# Mutating a nanobody against an HTH merR-type domain-containing protein

The target is an HTH merR-type domain-containing protein.

Target sequence: MTSGHPLPRDPEPSLTIAQVAERTGLSHDTLRYYEKAGLIERVGRTTGNQRRYDTADLAWLEFLLRLRETGMSIADMQCFARLRAEGDTTVADRLAMLREHRADLAGRIRALRRNAAALDDKIDHYERLLHERQTGTDGPA

Starting nanobody, numbered sequentially along the chain rather than by an antibody scheme: QVQLVESGGGLVQPGRSLRLSCAASGYFNGFSPVAWYRQAPGKQRELVASINIKGGIKYADSVKGRFTISRDNGKNTVYLQMNSLKPEDTAVYYCNVGLVEYWGQGTQVTVSS

Backbone model:
């Protein structure tokens, strides 16, 4: 049996845009947008249009995607990224942004829990209606 | 840093099944890609199966139709169901969580009569 299938070696220090797109499920255009929007740094170029993302770039991107998935606006993400690029003098500002985001997320979690409880009550109500239909007025329909 | 513990390996006869588990500490639910890799003695590590952040699943050609990758976000656990095992599946299996690749100790799978 021949091994015509490329095999990964030990983790590489960098990934191409195609590899990042595959792992994240994002399109190349979305990744380019993130670069143009200042969310991720333009990475080192190789010959042609290949861009490579090193370990720090990937950790940053993973963090950004988590912020986005938990509801941070693109504008706030851009602000956070700009502060990060300014260096250690902005650490306190970045922490404040994350604390505010975490508090917003906590509020959203509490609201969802209340809504789930209300939904449970409604489900119980319809279960009772269904039981009454089956044992009371449930005729040939 | 995520801590990963693989388990479920063992010695089995050809044609049998095993289910590997990967317990991850920390938060990885829904927001992290996951993958299983394997490395046989004297060979390079190869991708076996993966789930990207958007839920897209990919398998190595050599395992398609026999292996199934899954995740239980409630338990922070990734699984690899391995059916119809063959001697060439013998390897140390490693799980990986996230874009930054971390490697645990792995779990040995040996398929032999």
């Amino acid at each position: 049996m021949t091994s015509g299938h490329p095999l990964p070696r030990d983790p590489e220090p960098s990934l191409t845009i195609a590899q990042v797109a595959e792992r994240t499920g994002l399109s190349h255009d979305t990744l380019r947008y993130y670069e143009k929007a200042g969310l991720i740094e333009r990475v080192g170029r190789t010959t042609g249009n290949q861009r490579r993302y090193d370990t720090a770039d990937l950790a940053w991107l993973e963090f950004l995607l988590r912020l986005r998935e938990t509801g941070m606006s693109i504008a706030d993400m851009q602000c956070f990224a700009r502060l990060r690029a300014e260096g250690d003098t902005t650490v306190a500002d970045r922490l404040a942004m994350l604390r505010e985001h975490r508090a917003d997320l906590a509020g959203r979690i509490r609201a969802l829990r209340r809504n789930a409880a209300a939904l449970d009550d409604k489900i119980d109500h319809y279960e009772r209606l269904l039981h009454e239909r089956q044992t009371g007025t449930d005729g040939p329909a | 840093q995520v801590q990963l513990v693989e388990s479920g390996g063992g010695l089995v006869q050809p044609g049998r099944s095993l289910r590997l588990s990967c317990a991850a500490s920390g938060y990885f639910n829904g927001f992290s890609p996951v993958a299983w890799y394997r490395q046989a003695p004297g060979k390079q590590r190869e991708l076996v199966a993966s789930i990207n952040i958007k839920g897209g699943i990919k398998y190595a050609d050599s395992v398609k139709g026999r292996f199934t990758i899954s995740r239980d976000n409630g338990k922070n656990t990734v699984y690899l169901q391995m059916n119809s095992l063959k001697p060439e599946d013998t390897a140390v299996y490693y799980c990986n969580v996230g874009l930054v690749e971390y490697w645990g100790q792995g779990t040995q799978v040996t398929v032999s009569s």

Every structure and every change in binding described here is computed, not measured.

1. What happens when the nanobody takes K58N in CDR2 and L99I in CDR3? Prediction: affinity decreases relative to the starting design, which serves as the reference, the best design so far. One mutation removes a positive charge, and the other moves a hydrophobic branch closer to the backbone. Neither design can be placed reliably on the target, so contacts offer no explanation.

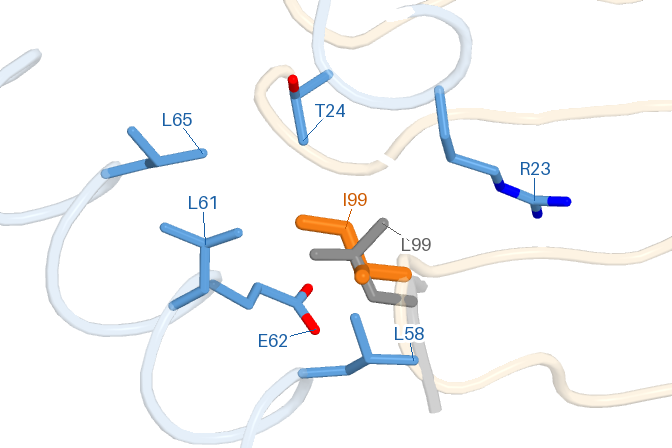
L99I near target Arg23, Thr24, Leu58 and Glu62, with the old side chain in gray, the new one in orange and target residues in blue. In every panel, a dashed line is a polar contact in that particular model; only those that persist from model to model count as bonds in the text.

2. How does N52Y in CDR2 fare? Prediction: affinity decreases, and the binder keeps Asn52. The mutation trades a small polar amide for a bulky aromatic ring, but the binding geometry is uncertain both before and after, leaving the cause open.

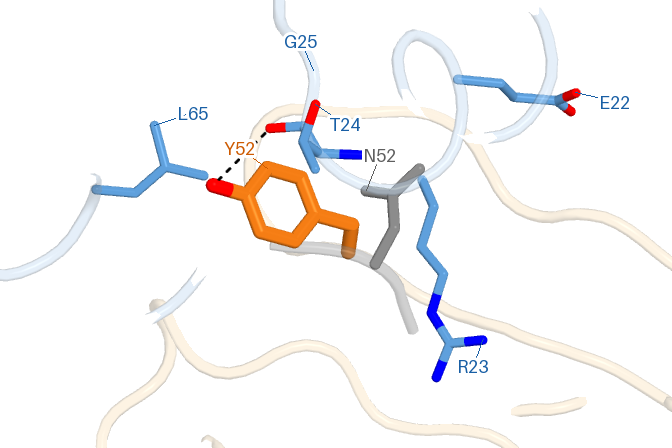
N52Y beside target Glu22, Arg23, Thr24 and Gly25.

3. What about Y27W in CDR1 together with G98K in CDR3? Prediction: the pair decreases affinity and is dropped. Both residues grow, and lysine also brings a charge and less backbone freedom than glycine. With no trustworthy model of either complex, the loss cannot be assigned to one mutation.

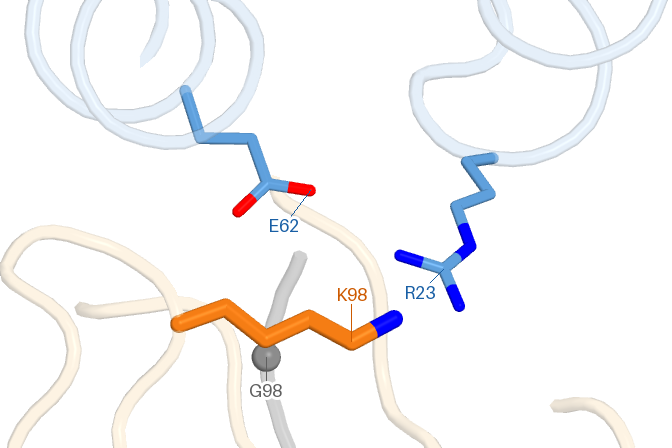
G98K with target Arg23 and Glu62.

4. What do Y27F and F31E do to CDR1? Prediction: affinity decreases, so the reference stands. Binder position 27 loses a hydroxyl, while position 31 exchanges a hydrophobic ring for a negative charge. The nanobody still has no well-defined position on the target, and this round alone cannot separate the two effects.

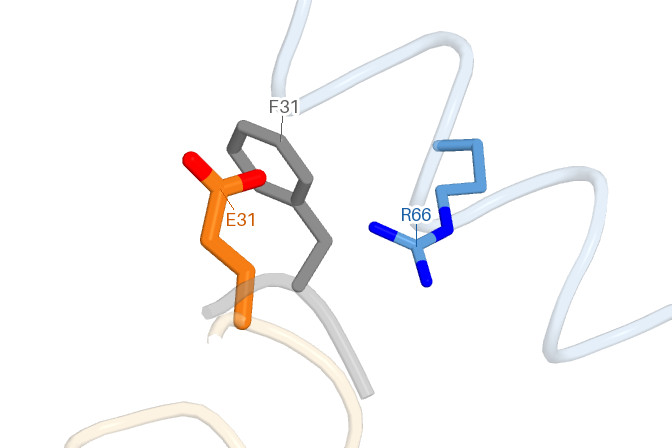
F31E near target Arg66, with the old binder overlaid on the new pose.

5. And Y27F by itself? Prediction: affinity is about unchanged, and the mutation is not kept. The hydroxyl of binder Tyr27 seems to matter little, which points to F31E as the likely liability in round 4. That inference rests on the comparison alone, since the placement remains uncertain.

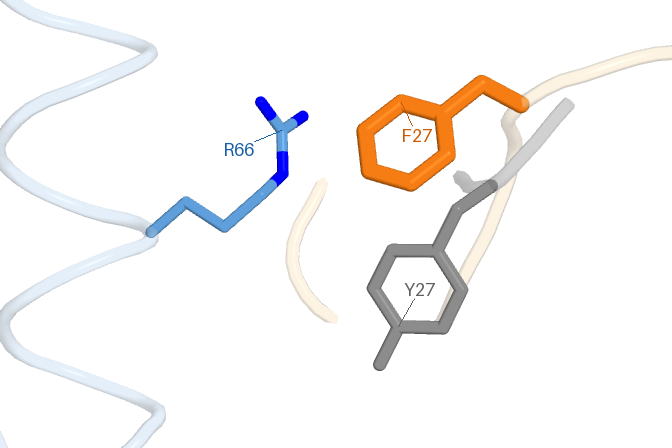
Y27F shown with target Arg66.

6. How does CDR3 respond to G98S and L99K? Prediction: together they decrease affinity, and both are discarded. The loop gives up a flexible glycine and swaps a hydrophobic side chain for a charged one. Either could matter, but there are no dependable contacts to judge by.

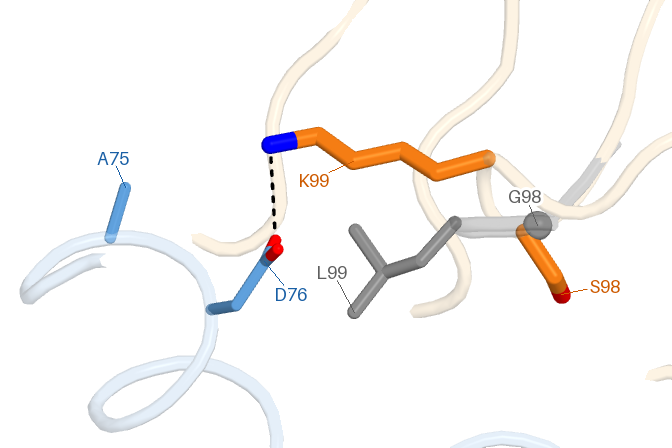
G98S and L99K near target Ala75 and Asp76, with the old binder overlaid on the new pose.

7. What if P33A takes a proline out of CDR1 while V100P puts one into CDR3? Prediction: affinity decreases. Proline restricts the backbone, so both loops may change their preferred shapes, though the modelled complexes are too uncertain to show a cause. Neither mutation is retained.

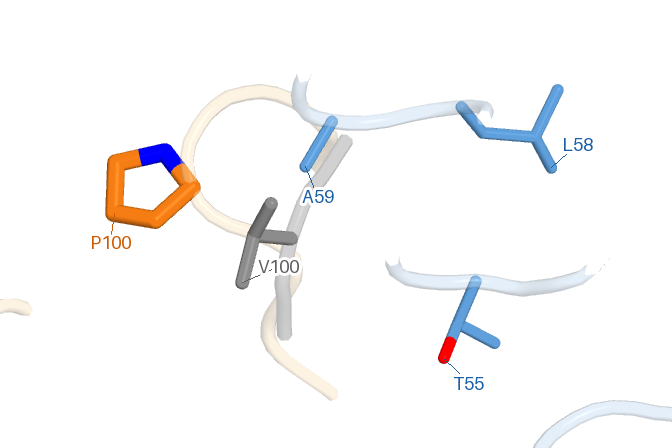
V100P beside target Thr55, Leu58 and Ala59.

8. What comes of pairing N52Y with I53R in CDR2? Prediction: affinity decreases, as it does with N52Y alone. Replacing the neighboring isoleucine with a long, positively charged arginine does not yield a convincing binding arrangement. The starting design is still the reference.

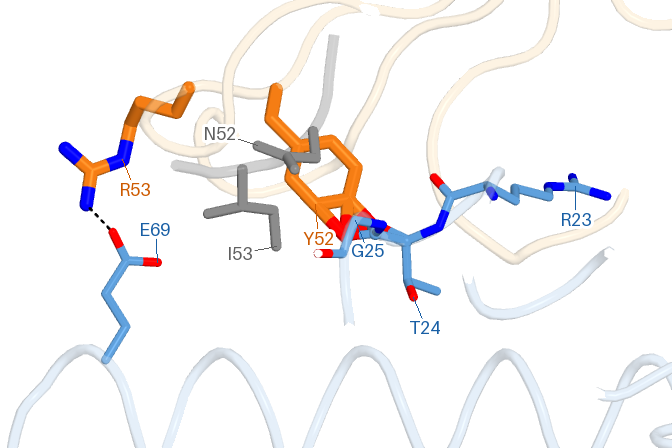
N52Y and I53R with target Arg23, Thr24, Gly25 and Glu69, with the old binder overlaid on the new pose.

9. What is the effect of Y27H in CDR1 plus E101Q in CDR3? Prediction: affinity increases. The nanobody now has a well-defined position on the target, in which its Gln101 rests against target Glu12 and Arg23, while its His27 makes no lasting contact.

   Glutamine is about the size of glutamate but neutral, and it can both donate and accept hydrogen bonds. It may therefore suit target Arg23 without repelling the acidic Glu12. The mutations arrive together, however, so an indirect contribution from binder His27 cannot be excluded. Both enter the new reference.

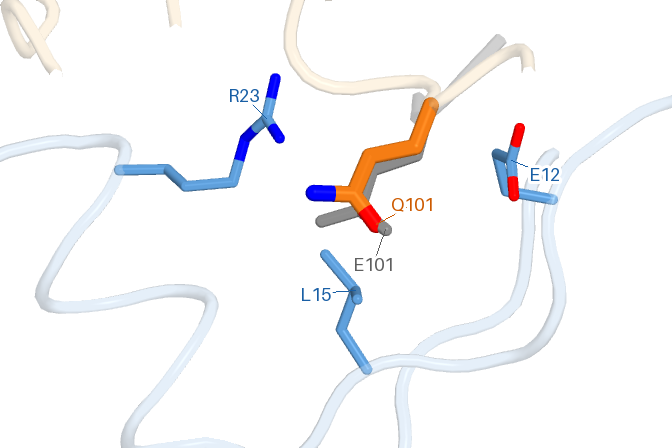
E101Q with target Glu12, Leu15 and Arg23, with the old binder overlaid on the new pose.

10. How does this reference take K58Y in CDR2 and L99M in CDR3? Prediction: affinity decreases sharply. In the reference, binder Lys58 forms a salt bridge with target Glu22, and binder Leu99 nestles against target Arg23, Thr24, Leu61 and Glu62. The mutant can no longer be placed reliably. Tyrosine lacks the charge for that salt bridge, and flexible methionine may fit less snugly than branched leucine. Either could contribute, and both are dropped.

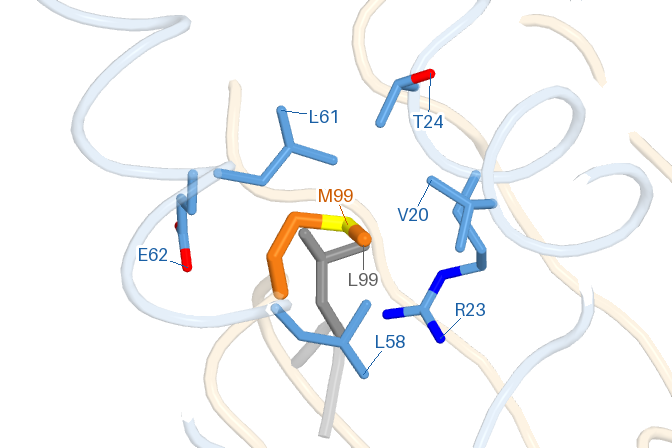
L99M among target Val20, Arg23, Thr24, Leu58, Leu61 and Glu62.

11. What does P33W in CDR1 do? Prediction: it increases affinity. Binder Pro33 only grazes target Arg23, whereas Trp33 lies against it. A broad, electron-rich indole ring is a good partner for arginine's long chain and flat, charged tip, which plausibly explains the gain.

    The nanobody also repositions. Its Arg45 now meets target Pro8 and its Gln101 hydrogen bonds to the backbone of target Glu12, while its Asn52 loses contact with target Gly25. Some of the benefit may come from this rearrangement. P33W is carried forward.

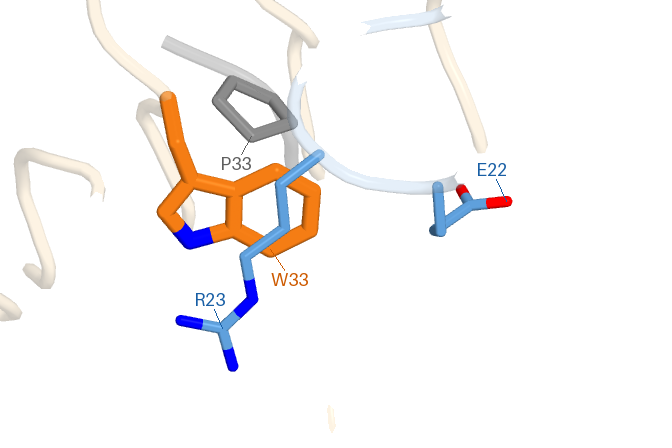
P33W next to target Glu22 and Arg23.

12. What happens with L99I alone in CDR3? Prediction: affinity decreases. Binder Leu99 touches target Arg23, Thr24, Leu58, Leu61 and Glu62, but Ile99 no longer reaches Arg23 or Leu61. The two side chains are equal in size and similarly hydrophobic, so shape is the likely issue: leucine branches farther from the backbone and seems to fill this site better. New contacts from binder Trp33 to target Glu22 and from binder Asn96 to target Arg23 do not make up the difference. Leucine stays.

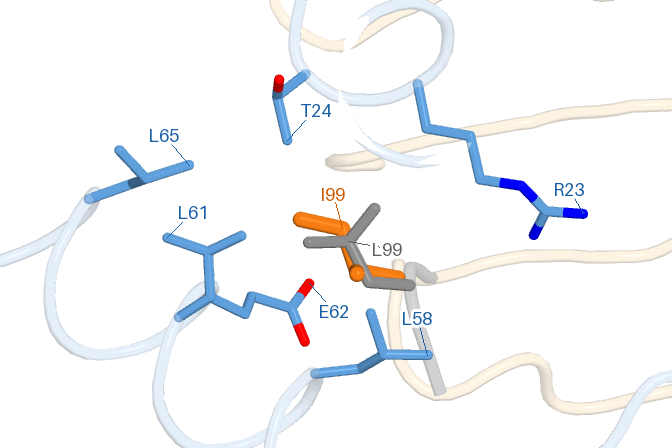
L99I among target Arg23, Thr24, Leu58, Leu61, Glu62 and Leu65.

13. How do L99F and Q101D fare together in CDR3? Prediction: there is a large decrease in affinity, and the reference is retained. Beforehand, binder Leu99 occupies the site just described, and binder Gln101 hydrogen bonds to target Arg23 and the Glu12 backbone. Afterward, no reliable binding arrangement remains. Phenylalanine may be too bulky for the leucine site, while aspartate is shorter than glutamine and returns a negative charge near target Glu12. The round does not tell these explanations apart.

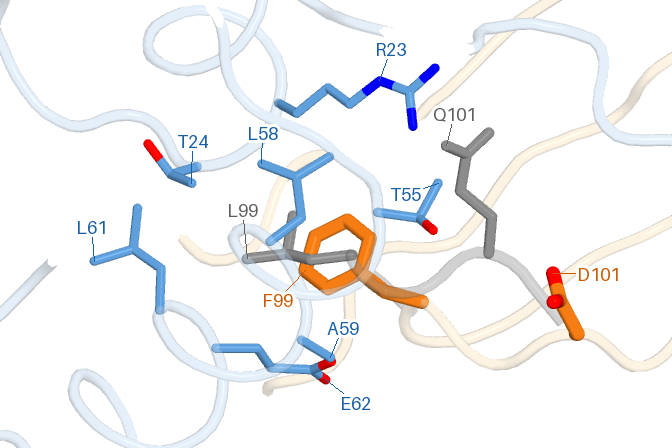
L99F and Q101D with target Arg23, Thr24, Leu58, Leu61 and Glu62.

14. What about K54Y in CDR2? Prediction: affinity decreases. Binder Lys54 leans on target Gly25, and Tyr54 spreads across target Thr24, Gly25 and Leu26. The nanobody moves, gaining a hydrogen bond from its Asn29 to target Arg66 but losing one from its Asn52 to the backbone of target Glu22. The ring may gain its wider contact at the expense of CDR2's fit along the target backbone, and the lost charge could also matter. Lysine is kept.

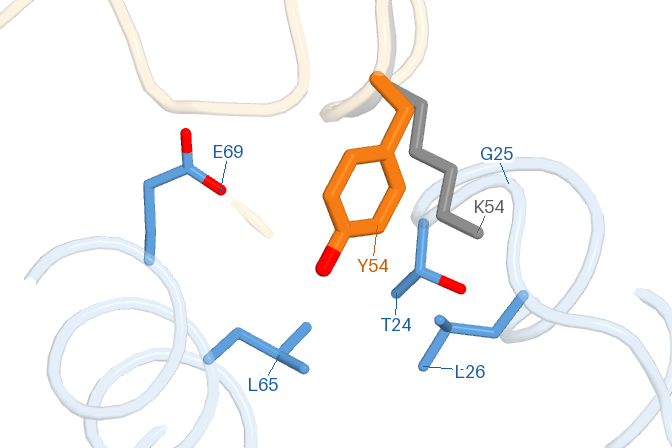
K54Y with target Thr24, Gly25, Leu26, Leu65 and Glu69.

15. What follows from F28Y and N29I in CDR1? Prediction: affinity increases, and both mutations join the reference. Binder position 28 has no persistent target contact with either ring, and Ile29 gives up the faint contact that Asn29 makes with target Arg66. The nanobody shifts, losing hydrogen bonds from its Ser32 to target Glu62 and from its Gln101 to the backbone of target Glu12. These contacts do not explain the gain, and a change in CDR1's preferred shape is only a possibility.

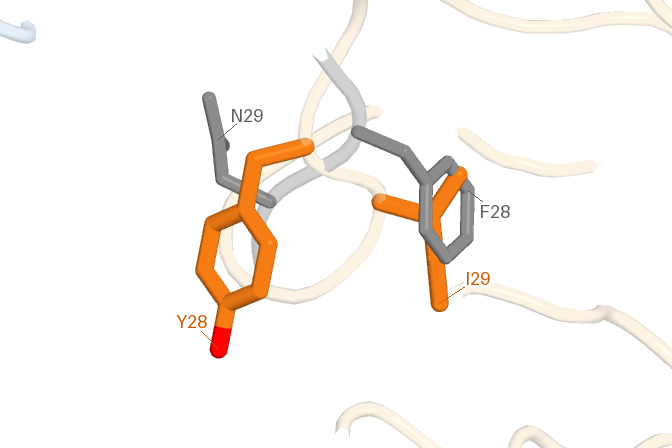
F28Y and N29I, with the old binder overlaid on the new pose and no target residue near enough to draw.

16. How does G30S, the next position along CDR1, affect binding? Prediction: affinity increases. Binder Gly30 has no consistent partner, but Ser30 hydrogen bonds through its backbone to target Arg66. Because the bond comes from the main chain, serine may help by limiting the loop's flexibility and holding it in a suitable shape. Binder Val100 also gains a hydrophobic contact with target Leu58. G30S becomes part of the reference.

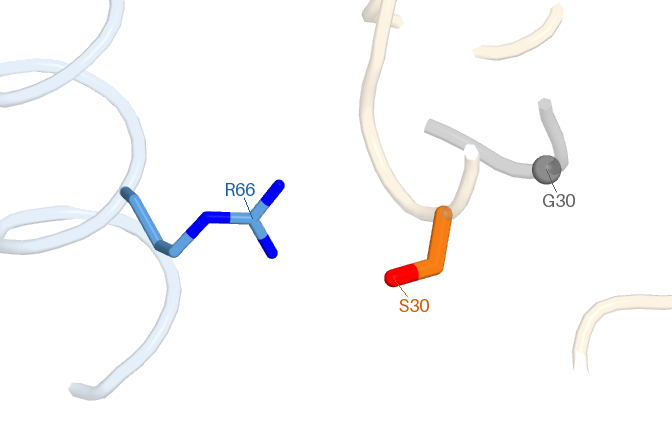
G30S beside target Arg66.

17. What does F31Y in CDR1 change? Prediction: affinity holds about level, so the binder keeps Phe31. Both rings rest on target Glu69, and tyrosine adds a hydrogen bond to it. Such a bond may bring little net benefit, because the hydroxyl and the carboxylate must each give up interactions with water to form it.

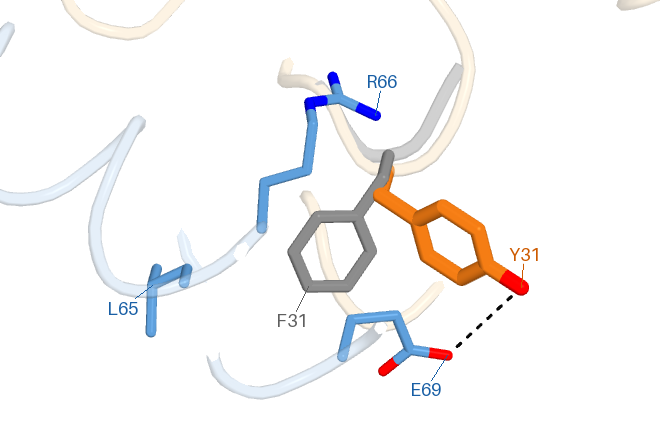
F31Y with target Leu65, Arg66 and Glu69.

18. What is the result of L99Y in CDR3? Prediction: affinity decreases steeply, and the mutation is rejected. Binder Leu99 sits among target Arg23, Thr24, Leu58, Leu61 and Glu62, with its backbone hydrogen bonded to Glu62. Tyr99 instead lies against target Thr55 and Ala59.

    As the nanobody moves, its Tyr37 loses a hydrogen bond to target Arg23, and its Val100 leaves target Leu58 and Ala59. New contacts from binder His27 and Ile53 to target Glu62 do not compensate. The large, polar-tipped ring probably cannot fit where leucine does, and so disturbs the surrounding interface.

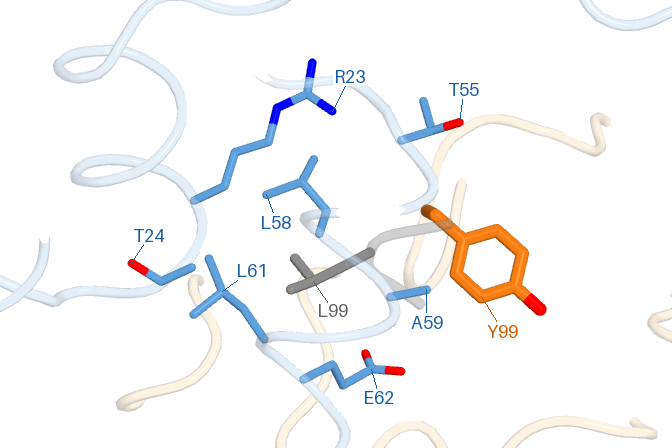
L99Y with target Arg23, Thr24, Thr55, Leu58, Ala59, Leu61 and Glu62.

The best design overall is the reference from round 16, which carries Y27H, F28Y, N29I, G30S, P33W and E101Q. Its predicted affinity is far higher than that of the starting nanobody, and its interface is modelled with confidence.

Final sequence: QVQLVESGGGLVQPGRSLRLSCAASGHYISFSWVAWYRQAPGKQRELVASINIKGGIKYADSVKGRFTISRDNGKNTVYLQMNSLKPEDTAVYYCNVGLVQYWGQGTQVTVSS

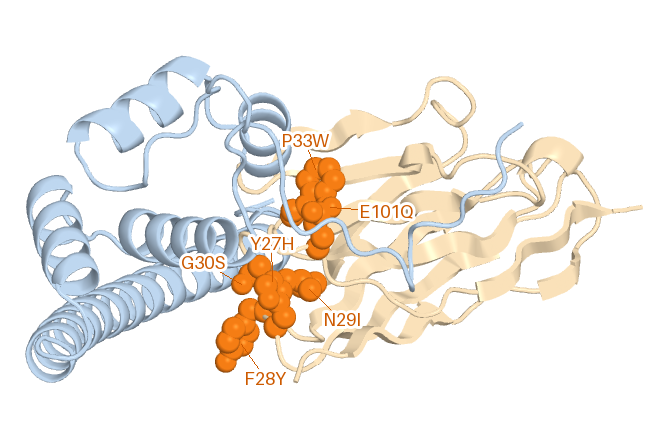
The whole final complex, with the target in pale blue, the binder in pale orange and the side chains that differ from the start as orange spheres.

For this target, the predictions favor a binder that surrounds target Arg23 with aromatic and neutral polar side chains. Binder Trp33 supplies a broad ring, while framework Tyr37 and CDR3 Gln101 supply hydrogen bonds. Next to them, the backbones of binder Ile53 and Lys54 pair with those of target Arg23 and Thr24, with the small binder Asn52 tucked alongside. A positive charge at binder position 58 complements target Glu22, and framework Tyr94 rests against target His5 and Pro8.

They also favor compact aliphatic side chains in CDR3. Binder Leu99 bridges target Arg23 and Thr24 and the helix bearing Leu58, Leu61 and Glu62, while binder Val100 covers target Thr55, Leu58 and Ala59. Every design that replaces Leu99 has lower predicted affinity, although only isoleucine and tyrosine are tested alone. In CDR1, serine is preferred to glycine at position 30, where the backbone meets target Arg66, and either phenylalanine or tyrosine at position 31 suits target Glu69.

The predictions argue against a bulky ring or a branch next to the backbone at binder position 99, and against tyrosine at positions 52 and 54. Less directly, since the evidence comes from paired mutations, they discourage an acidic residue at binder position 31 or 101 and the loss of binder Lys58. An added contact does not by itself raise predicted affinity, so the favored changes are those that preserve the fit around target Arg23 and keep binder Leu99 in its site.